# A minibinder against a bacterial peptidyl-prolyl cis-trans isomerase

The starting design was a helical minibinder of 68 residues that lay with its third helix across a bacterial peptidyl-prolyl cis-trans isomerase. Structures and outcomes alike were computed rather than measured, with each effect drawn from a comparison of predicted interfaces.

Target sequence: MRFFAVVLFTLFSFLSVNAGENPVVKMETNYGDIYIELYPDKAPKTVENFLRYVKEGFYNGLIFHRVIPGFVIQGGGFYPGMKYKEPTHKPVVNESDNGLSNLRGTIAMARTQDPHSATSQFYINLKDNTFLDYGRTPQKWGYTVFGKVIKGMDVVDKISMVRTTTVGYFRDVPVEPVVIKSVKIEKP

Starting binder sequence: DKLEEIYKRRMGTVDKPKAIEQFREIYKEGKKILKRLRAEGKSEEEINEALKEFEDALQLVYALHYLQ

Here is the predicted structure of the unmutated complex.
């Protein structure tokens, strides 16, 4: 009896450690669905911040407001017509020193020149942008990679090819809005 | 020639005075580097790698000013 409980406990502990899977979010857009695996073990504070915005429905109705073929697509800060949406949480610390690289298909946090200023805005890399990585910038601090597209990279590539224009001071804005209809947790 | 083509294309993407100034300095440095590499008889592969590094530097400056 006593040793049976110990063996059962060690088996459950082993399975729990090995059975953990990363969260997956489904980003539904008017161009199709994008599935993104998040890396809480590599960017715990960034993933927590991103999932907080997801759970609040913050991204619903926002757009990919900057689309640069062969570089990035950026979203999560503006409604159609470039109406700014104020972030609802404090900036997250920069976690770019996590060993992840800004490779094609990865998702990373947009930020100001202050490395610790990221809030809601993110971008998806269209190519290997390794010059954005920790240790490669003048400040040392890079742009924090916190996940990757695991399904729907064809949707991302379609978005990357949309016609763009300048709206006020904003360049590379899609002429037809690329709308994030929702972001939902597919796997917690 | 390739250096100038990249420079003109990327310069068309920026309008902030600081970004323009940084692009100009990177272009000036790029001209010196390419001139030196050619004088040293470096391969086309080595020249193309330097051109890639030059464009990456311009895109990094872009990111620092616009990816906000």
């Amino acid at each position: 009896m006593r040793f049976f409980a110990v063996v059962l406990f060690t088996l459950f502990s082993f399975l729990s450690v090995n059975a953990g899977e990363n969260p997956v979010v489904k980003m539904e857009t008017n161009y199709g669905d994008i599935y993104i695996e998040l890396y809480p073990d590599k960017a715990p504070k960034t993933v927590e911040n991103f999932l907080r915005y997801v759970k609040e429905g913050f991204y619903n109705g926002l757009i990919f407001h900057r689309v640069i073929p062969g570089f990035v697509i950026q979203g999560g800060g503006f409604y159609p017509g470039m109406k700014y949406k104020e972030p609802t949480h404090k900036p997250v610390v920069n976690e770019s020193d996590n060993g992840l690289s800004n490779l094609r298909g990865t998702i990373a946090m947009a930020r100001t020149q202050d490395p610790h200023s990221a809030t809601s805005q993110f971008y998806i890399n269209l190519k290997d942008n390794t010059f954005l990585d920790y240790g490669r910038t003048p400040q040392k601090w890079g742009y924090t990679v916190f996940g990757k597209v695991i399904k729907g990279m064809d949707v991302v590539d379609k978005i990357s090819m949309v016609r763009t224009t300048t709206v006020g001071y904003f360049r590379d804005v899609p002429v037809e809005p690329v709308v994030i209809k929702s972001v939902k947790i597919e796997k917690p | 020639d390739k250096l100038e083509e990249i420079y003109k294309r990327r310069m068309g993407t920026v309008d902030k005075p600081k970004a323009i100034e940084q692009f100009r300095e990177i272009y000036k440095e790029g001209k010196k580097i390419l001139k030196r590499l050619r004088a040293e008889g470096k391969s086309e592969e080595e020249i193309n790698e330097a051109l890639k590094e030059f464009e990456d530097a311009l895109q990094l400056v872009y990111a620092l000013h616009y990816l906000q």

Along helix 3, binder residues D56, Q59, L60 and Y62 covered a largely hydrophobic patch formed by the target's I68, F71 and F131. The backbones of binder A63, L64 and Y66 hydrogen-bonded to target Y143, Q113 and R66, respectively. Beyond the helix, the binder's tail, L67 and Q68, rested among target Q74, R111, T112 and Y123. At a smaller site, G12 and T13 of binder helix 1 and the nearby loop residue D15 engaged target R171.

## The two helices and the tail

Design 1, combining L60N and Q68I, was worth a look because it impaired predicted binding. Binder L60 had lain against target F131 and T137, while Q68 had touched target R111 and T112 and hydrogen-bonded through its backbone to Q74. The variant could not be placed reliably, so its contacts were unknown. A polar asparagine may have suited the aromatic surface poorly, but either mutation could have been responsible. The start remained the running best.

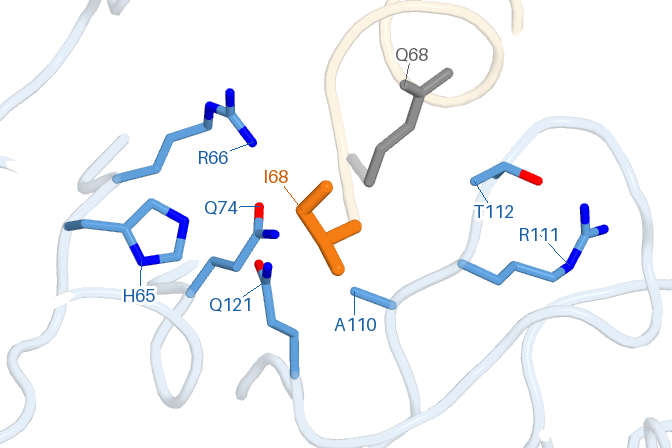
Q68I near target Q74, R111 and T112, with the variant laid onto the earlier pose, the old side chain in gray, the new one in orange and target residues in blue. These views use one predicted model apiece and draw its polar contacts as dashes; the discussion ignores those that don't recur across predictions.

In design 2, T13H left the binder's predicted hold on the target far tighter. Threonine had offered a backbone hydrogen bond to target R171, whereas histidine packed against target I68 and D172 and hydrogen-bonded to D172. The larger ring, with its polar nitrogens, seemed to suit a spot where a hydrophobic residue adjoined an acidic one. Binder R10 also gained a hydrogen bond to the backbone of target P69, and binder D15 packed against R171, although L60 lost touch with target T137 and Y62 lost its bond to target D172. T13H was carried forward.

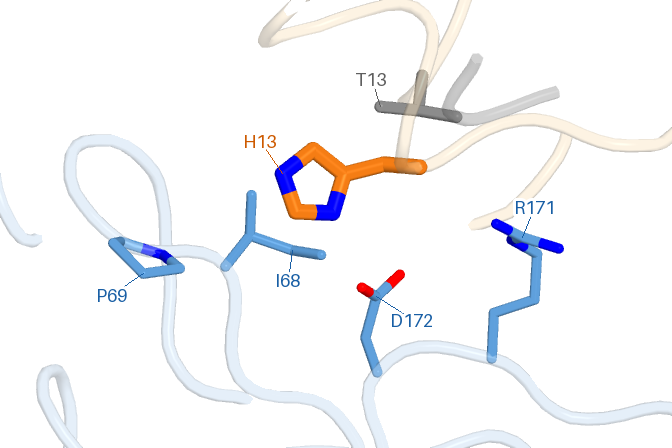
T13H beside target I68, P69, R171 and D172.

For design 3, the Q59L and Q68H variant, predicted binding improved. Leucine at binder position 59 gave up glutamine's hydrogen bond to target K127 but stayed against F71 and F131. Histidine at binder position 68 reproduced the old contacts, and binder A63 lost some packing with target Y143. A better hydrophobic match between leucine and the aromatic rings was a plausible cause, though neither mutation was tested alone. Both entered the running best.

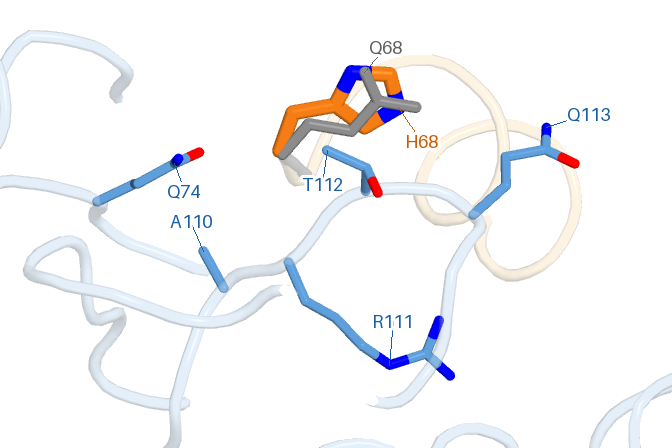
Q68H among target Q74, R111 and T112.

## Helix 3 and the flanking loops

Design 4 paired L60P with L67F and was notable for a large loss of predicted binding. In the running best, binder L60 touched target F131, and binder L67 nestled against target Q74, Y123 and Y143 while forming a main-chain hydrogen bond with R111. No dependable pose emerged for the variant. Proline, which lacks an amide hydrogen, may have disrupted helix 3, and phenylalanine may have fitted the leucine site badly. Neither was kept.

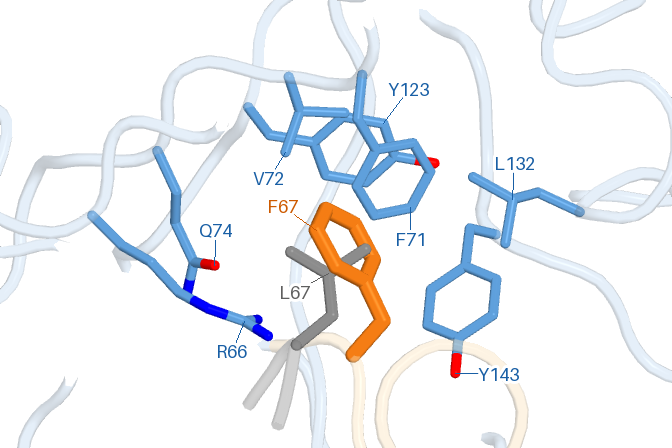
L67F with target Q74, Y123 and Y143.

L60Y and L64S, in design 5, left the modelled hold far looser than that of the running best. Tyrosine kept the contact with target F131 and extended to T137 and P138. Serine preserved the backbone hydrogen bond to target Q113 but lost leucine's packing against P138. Removing that nonpolar contact may have been costly, although this pair alone could not separate the two effects.

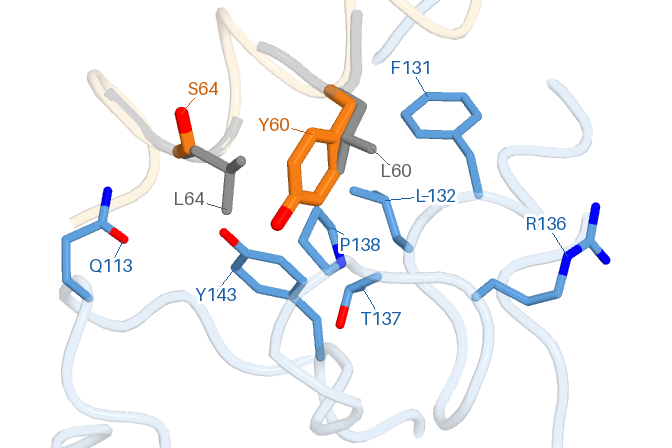
L60Y and L64S near target Q113, F131, T137 and P138.

For design 6, carrying D15E and A63S, binding was predicted to deteriorate. Binder D15 had rested on target R171, while the longer glutamate only grazed R171 and Y169. Serine retained alanine's backbone bond to target Y143, but brought a hydroxyl into largely hydrophobic surroundings and is less favorable in a helix. Either change might have accounted for the loss, and both were dropped.

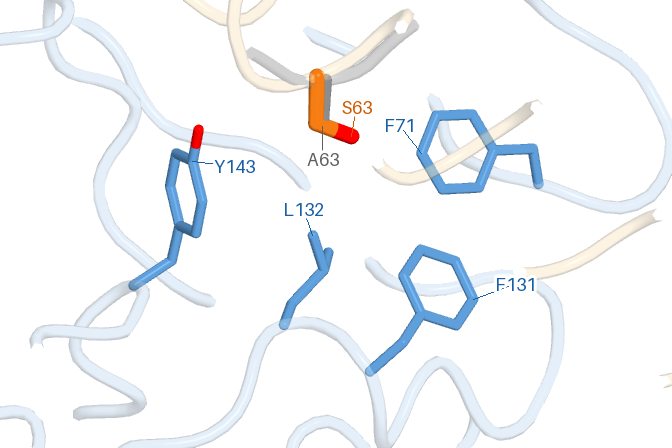
A63S among target F71, F131, L132 and Y143.

Design 7, with L59F and Y66H, merited attention because it sharply impaired computed binding. Binder L59 had contacted target F71 and F131, and the backbone of binder Y66 had bonded to target R66. The variant's placement was too uncertain for contacts to explain the result, so it remained open whether the bulkier ring at 59 or the smaller one at 66 mattered more.

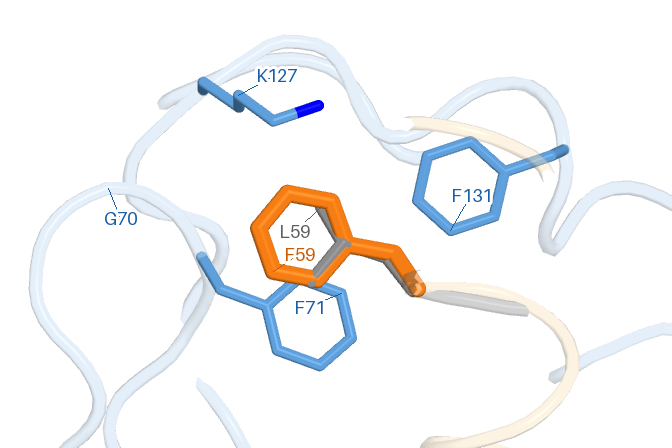
L59F beside target F71, K127 and F131.

In design 8, L67S alone left the predicted hold looser. Leucine's packing against target Q74, Y123 and Y143 gave way to glancing contacts with R66, R111 and Y143. The main-chain bond with target R111 passed to binder H68, and binder A63 lost its bond to target Y143. A salt bridge gained between binder D15 and target R171 did not make up the difference. Serine was probably too small and polar to fill the space that leucine had occupied.

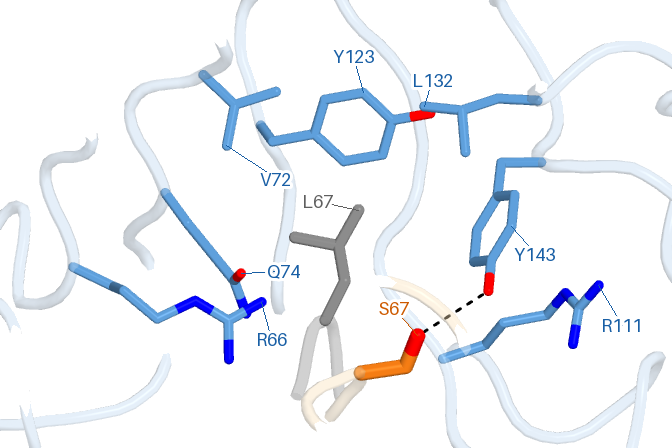
L67S with target R66, Q74, R111, Y123 and Y143.

For design 9, the L60F and L67N variant, expected binding fell steeply. The leucines had met target F131 and the site around target Y123, respectively, but their replacements could not be located with confidence. Asparagine is close to leucine in size yet polar, so a penalty at binder position 67 would agree with the serine result. A contribution from L60F could not be excluded.

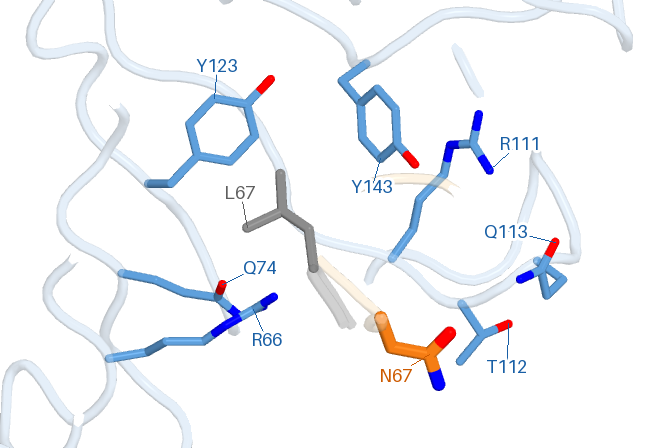
L67N near target Q74, R111, Y123 and Y143.

Design 10, D15Q, was instructive because it hardly moved predicted binding. Glutamine lay against target R171 as aspartate had, which suggested that this binder loop position did not need a negative charge despite the neighboring arginine. Design 3 remained the running best.

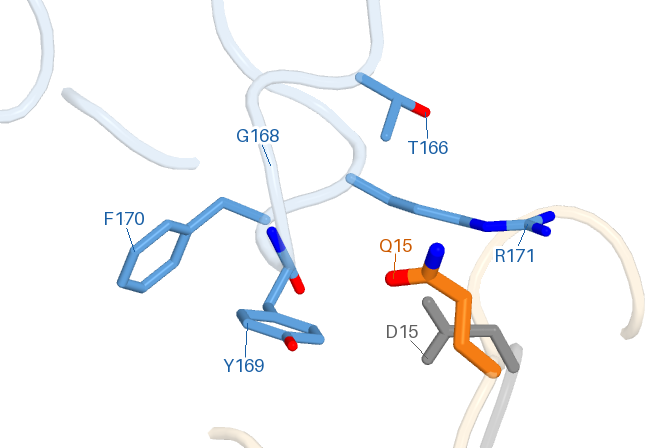
D15Q alongside target Y169, F170 and R171.

L59Q and L60N together, in design 11, left the computed hold much looser. The two leucines had jointly covered target F71 and F131, and with amides in their place no trustworthy pose was found. The likely lesson was that this aromatic patch favored a nonpolar face on helix 3, a reading consistent with designs 1 and 3.

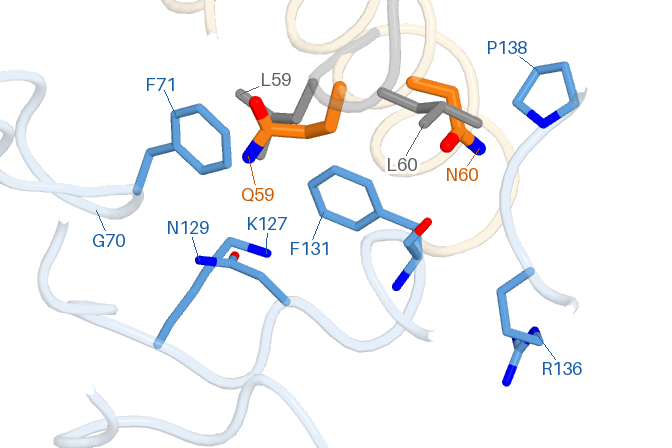
L59Q and L60N near target F71, K127 and F131.

For design 12, which combined D15N and Y62I, modelled binding improved. Asparagine kept the packing against target R171 and added a hydrogen bond to the backbone of Y169. Binder Y62 had hydrogen-bonded to target R66 and touched R66, I68 and F71, whereas isoleucine touched only F71. The gain could have come from the new loop bond, from a compact hydrophobic side chain sitting more easily on F71, or from both. Both mutations were carried forward.

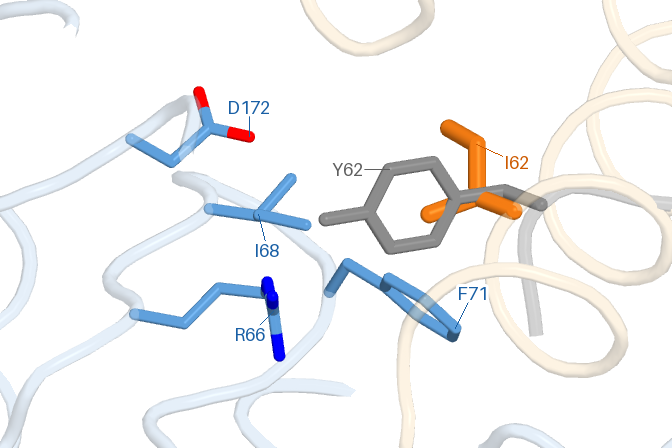
Y62I beside target R66, I68, F71 and D172.

## The tail site and the aromatic surface

Design 13, L67Y, deserved a look because it weakened predicted binding. Leucine had packed against target Q74 and Y123 and made a main-chain bond with R111. Tyrosine lay instead against target A110, R111, T112 and Q121, and binder H68 lost its bond to target Q74 and its packing with R111 and T112. The larger ring apparently took over its neighbor's place while leaving the leucine site unfilled.

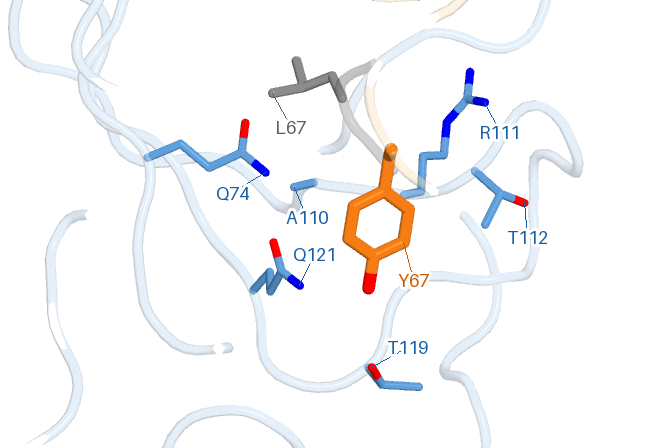
L67Y among target A110, R111, T112 and Q121, with the old binder laid onto the new pose.

In design 14, N15W and L67I left the predicted hold far looser than that of the running best. Tryptophan preserved asparagine's contacts and added packing against target Y169. Isoleucine touched target A110, Y123 and Y143, but lacked leucine's contact with Q74 and its main-chain bond with R111. Branching close to the backbone may have shifted the tail, although a cost from tryptophan was also possible.

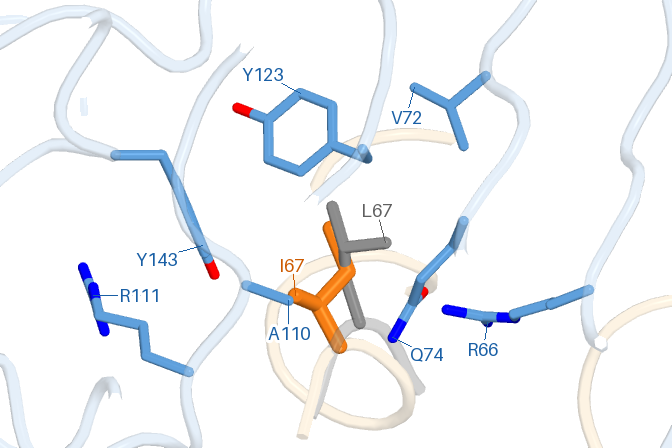
L67I with target Q74, A110, R111, Y123 and Y143.

For design 15, the A63D variant, binding was predicted to deteriorate greatly. Alanine had hydrogen-bonded through its backbone to target Y143, close to F71 and L132. The variant had no reliable bound arrangement, so the explanation rested on chemistry: a larger, charged side chain would probably crowd this hydrophobic spot and shed water with little compensation.

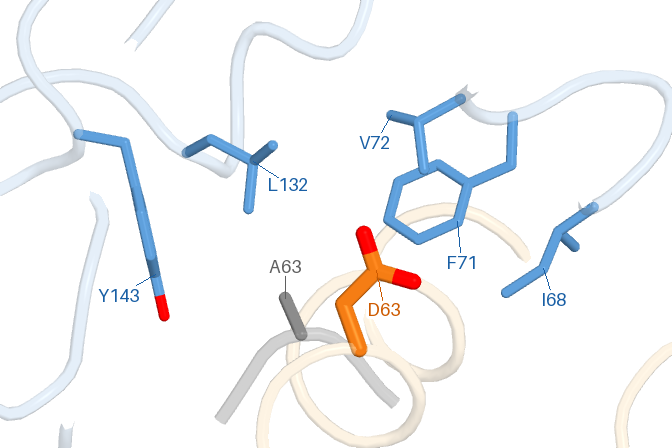
A63D near target F71, L132 and Y143, with the variant laid onto the earlier pose.

Design 16, L60Y alone, was informative because computed binding stayed about the same. Tyrosine again reached beyond target F131 to T137 and P138. Meanwhile, binder L64 shifted its packing from target P138 to Q113, and binder H68 lost its packing against target R111, so gains and losses may have cancelled. This pointed to L64S as the main liability in design 5, although the backgrounds differed at binder positions 15 and 62. The running best kept L60.

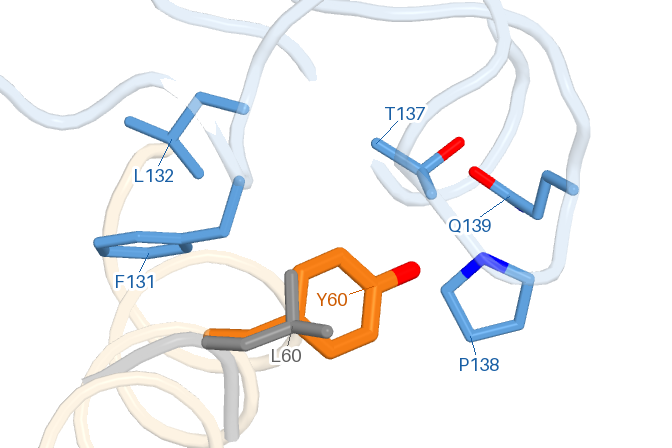
L60Y beside target F131, T137 and P138.

N15Y and L59E, in design 17, left the modelled hold much weaker. Tyrosine lay against target Y169 and R171 but lost asparagine's hydrogen bond to the Y169 backbone. Glutamate stayed against target F71 and F131 and formed a salt bridge with K127, while binder L67 lost contact with target Q74. The salt bridge may not have repaid the cost of placing a charge against aromatic rings, though the lost loop bond could also have mattered.

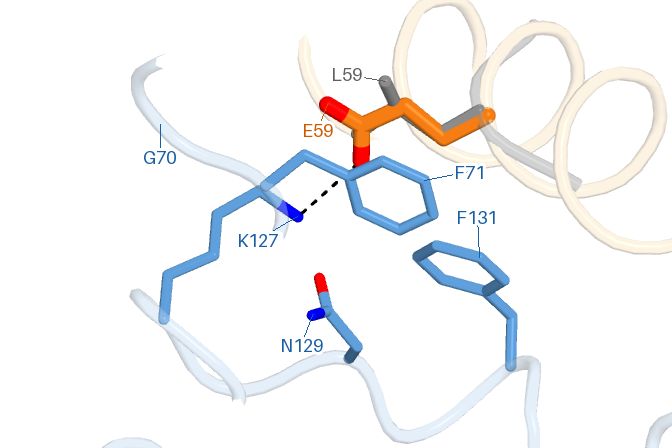
L59E with target F71, K127 and F131.

For design 18, carrying H13L and L67M, predicted binding dropped sharply. Leucine at binder position 13 made a backbone bond to target R171, as threonine once had, and lacked histidine's contacts with target I68 and D172. Methionine touched target F71 and Y123 but lost the Q74 packing and the main-chain bond with R111. Binder N15 and H68 also lost their bonds to target Y169 and Q74, respectively. Both ends of the interface appeared to suffer, and neither mutation was kept.

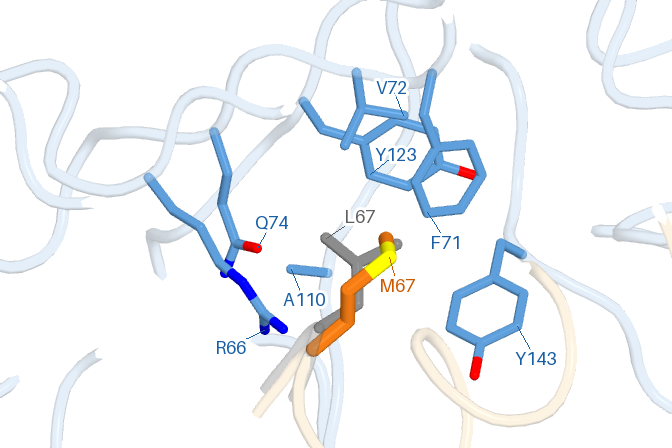
L67M among target F71, Q74 and Y123.

## The whole interface

The best design overall was design 12, which carried T13H, D15N, Q59L, Y62I and Q68H. Its interface was predicted with confidence, and its computed binding was far better than that of the start.

Final binder sequence: DKLEEIYKRRMGHVNKPKAIEQFREIYKEGKKILKRLRAEGKSEEEINEALKEFEDALLLVIALHYLH

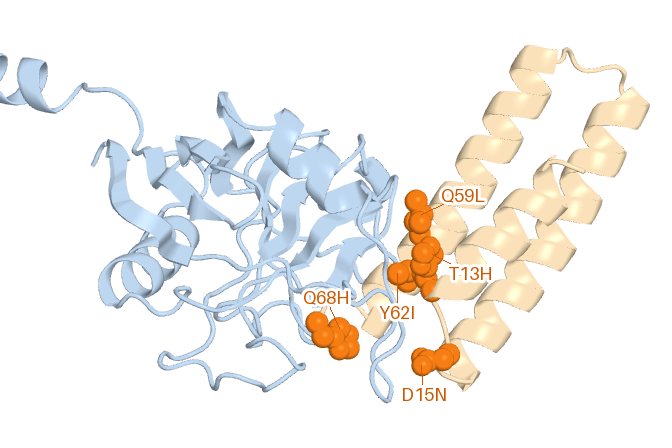
The final complex, with the target in pale blue, the binder in pale orange and the side chains that differ from the start as orange spheres.

Around binder helix 1, the predictions favored histidine at position 13, where it could both pack against target I68 and hydrogen-bond to D172. This was the clearest gain from a single mutation. Binder position 15 needed no charge, and asparagine there reached the backbone of target Y169, although its benefit was seen only together with Y62I.

On helix 3, the predictions favored a nonpolar face toward target F71, F131 and P138: leucine at 59, leucine or tyrosine at 60, isoleucine at 62, a small alanine at 63 and leucine at 64. Aspartate at 63 was strongly disfavored. Glutamate or phenylalanine at 59, proline or asparagine at 60, and serine at 63 or 64 also looked best avoided, with the caution that each appeared only in paired mutations.

In the tail, the predictions favored leucine at 67, packed against target Q74 and Y123 with its backbone bonded to R111, beside a residue such as histidine at 68 that preserved the backbone bond to target Q74. Every design that replaced L67 fared worse, whether the substitute was polar, aromatic or another aliphatic residue, so this site appeared to ask for leucine's shape as well as its hydrophobicity.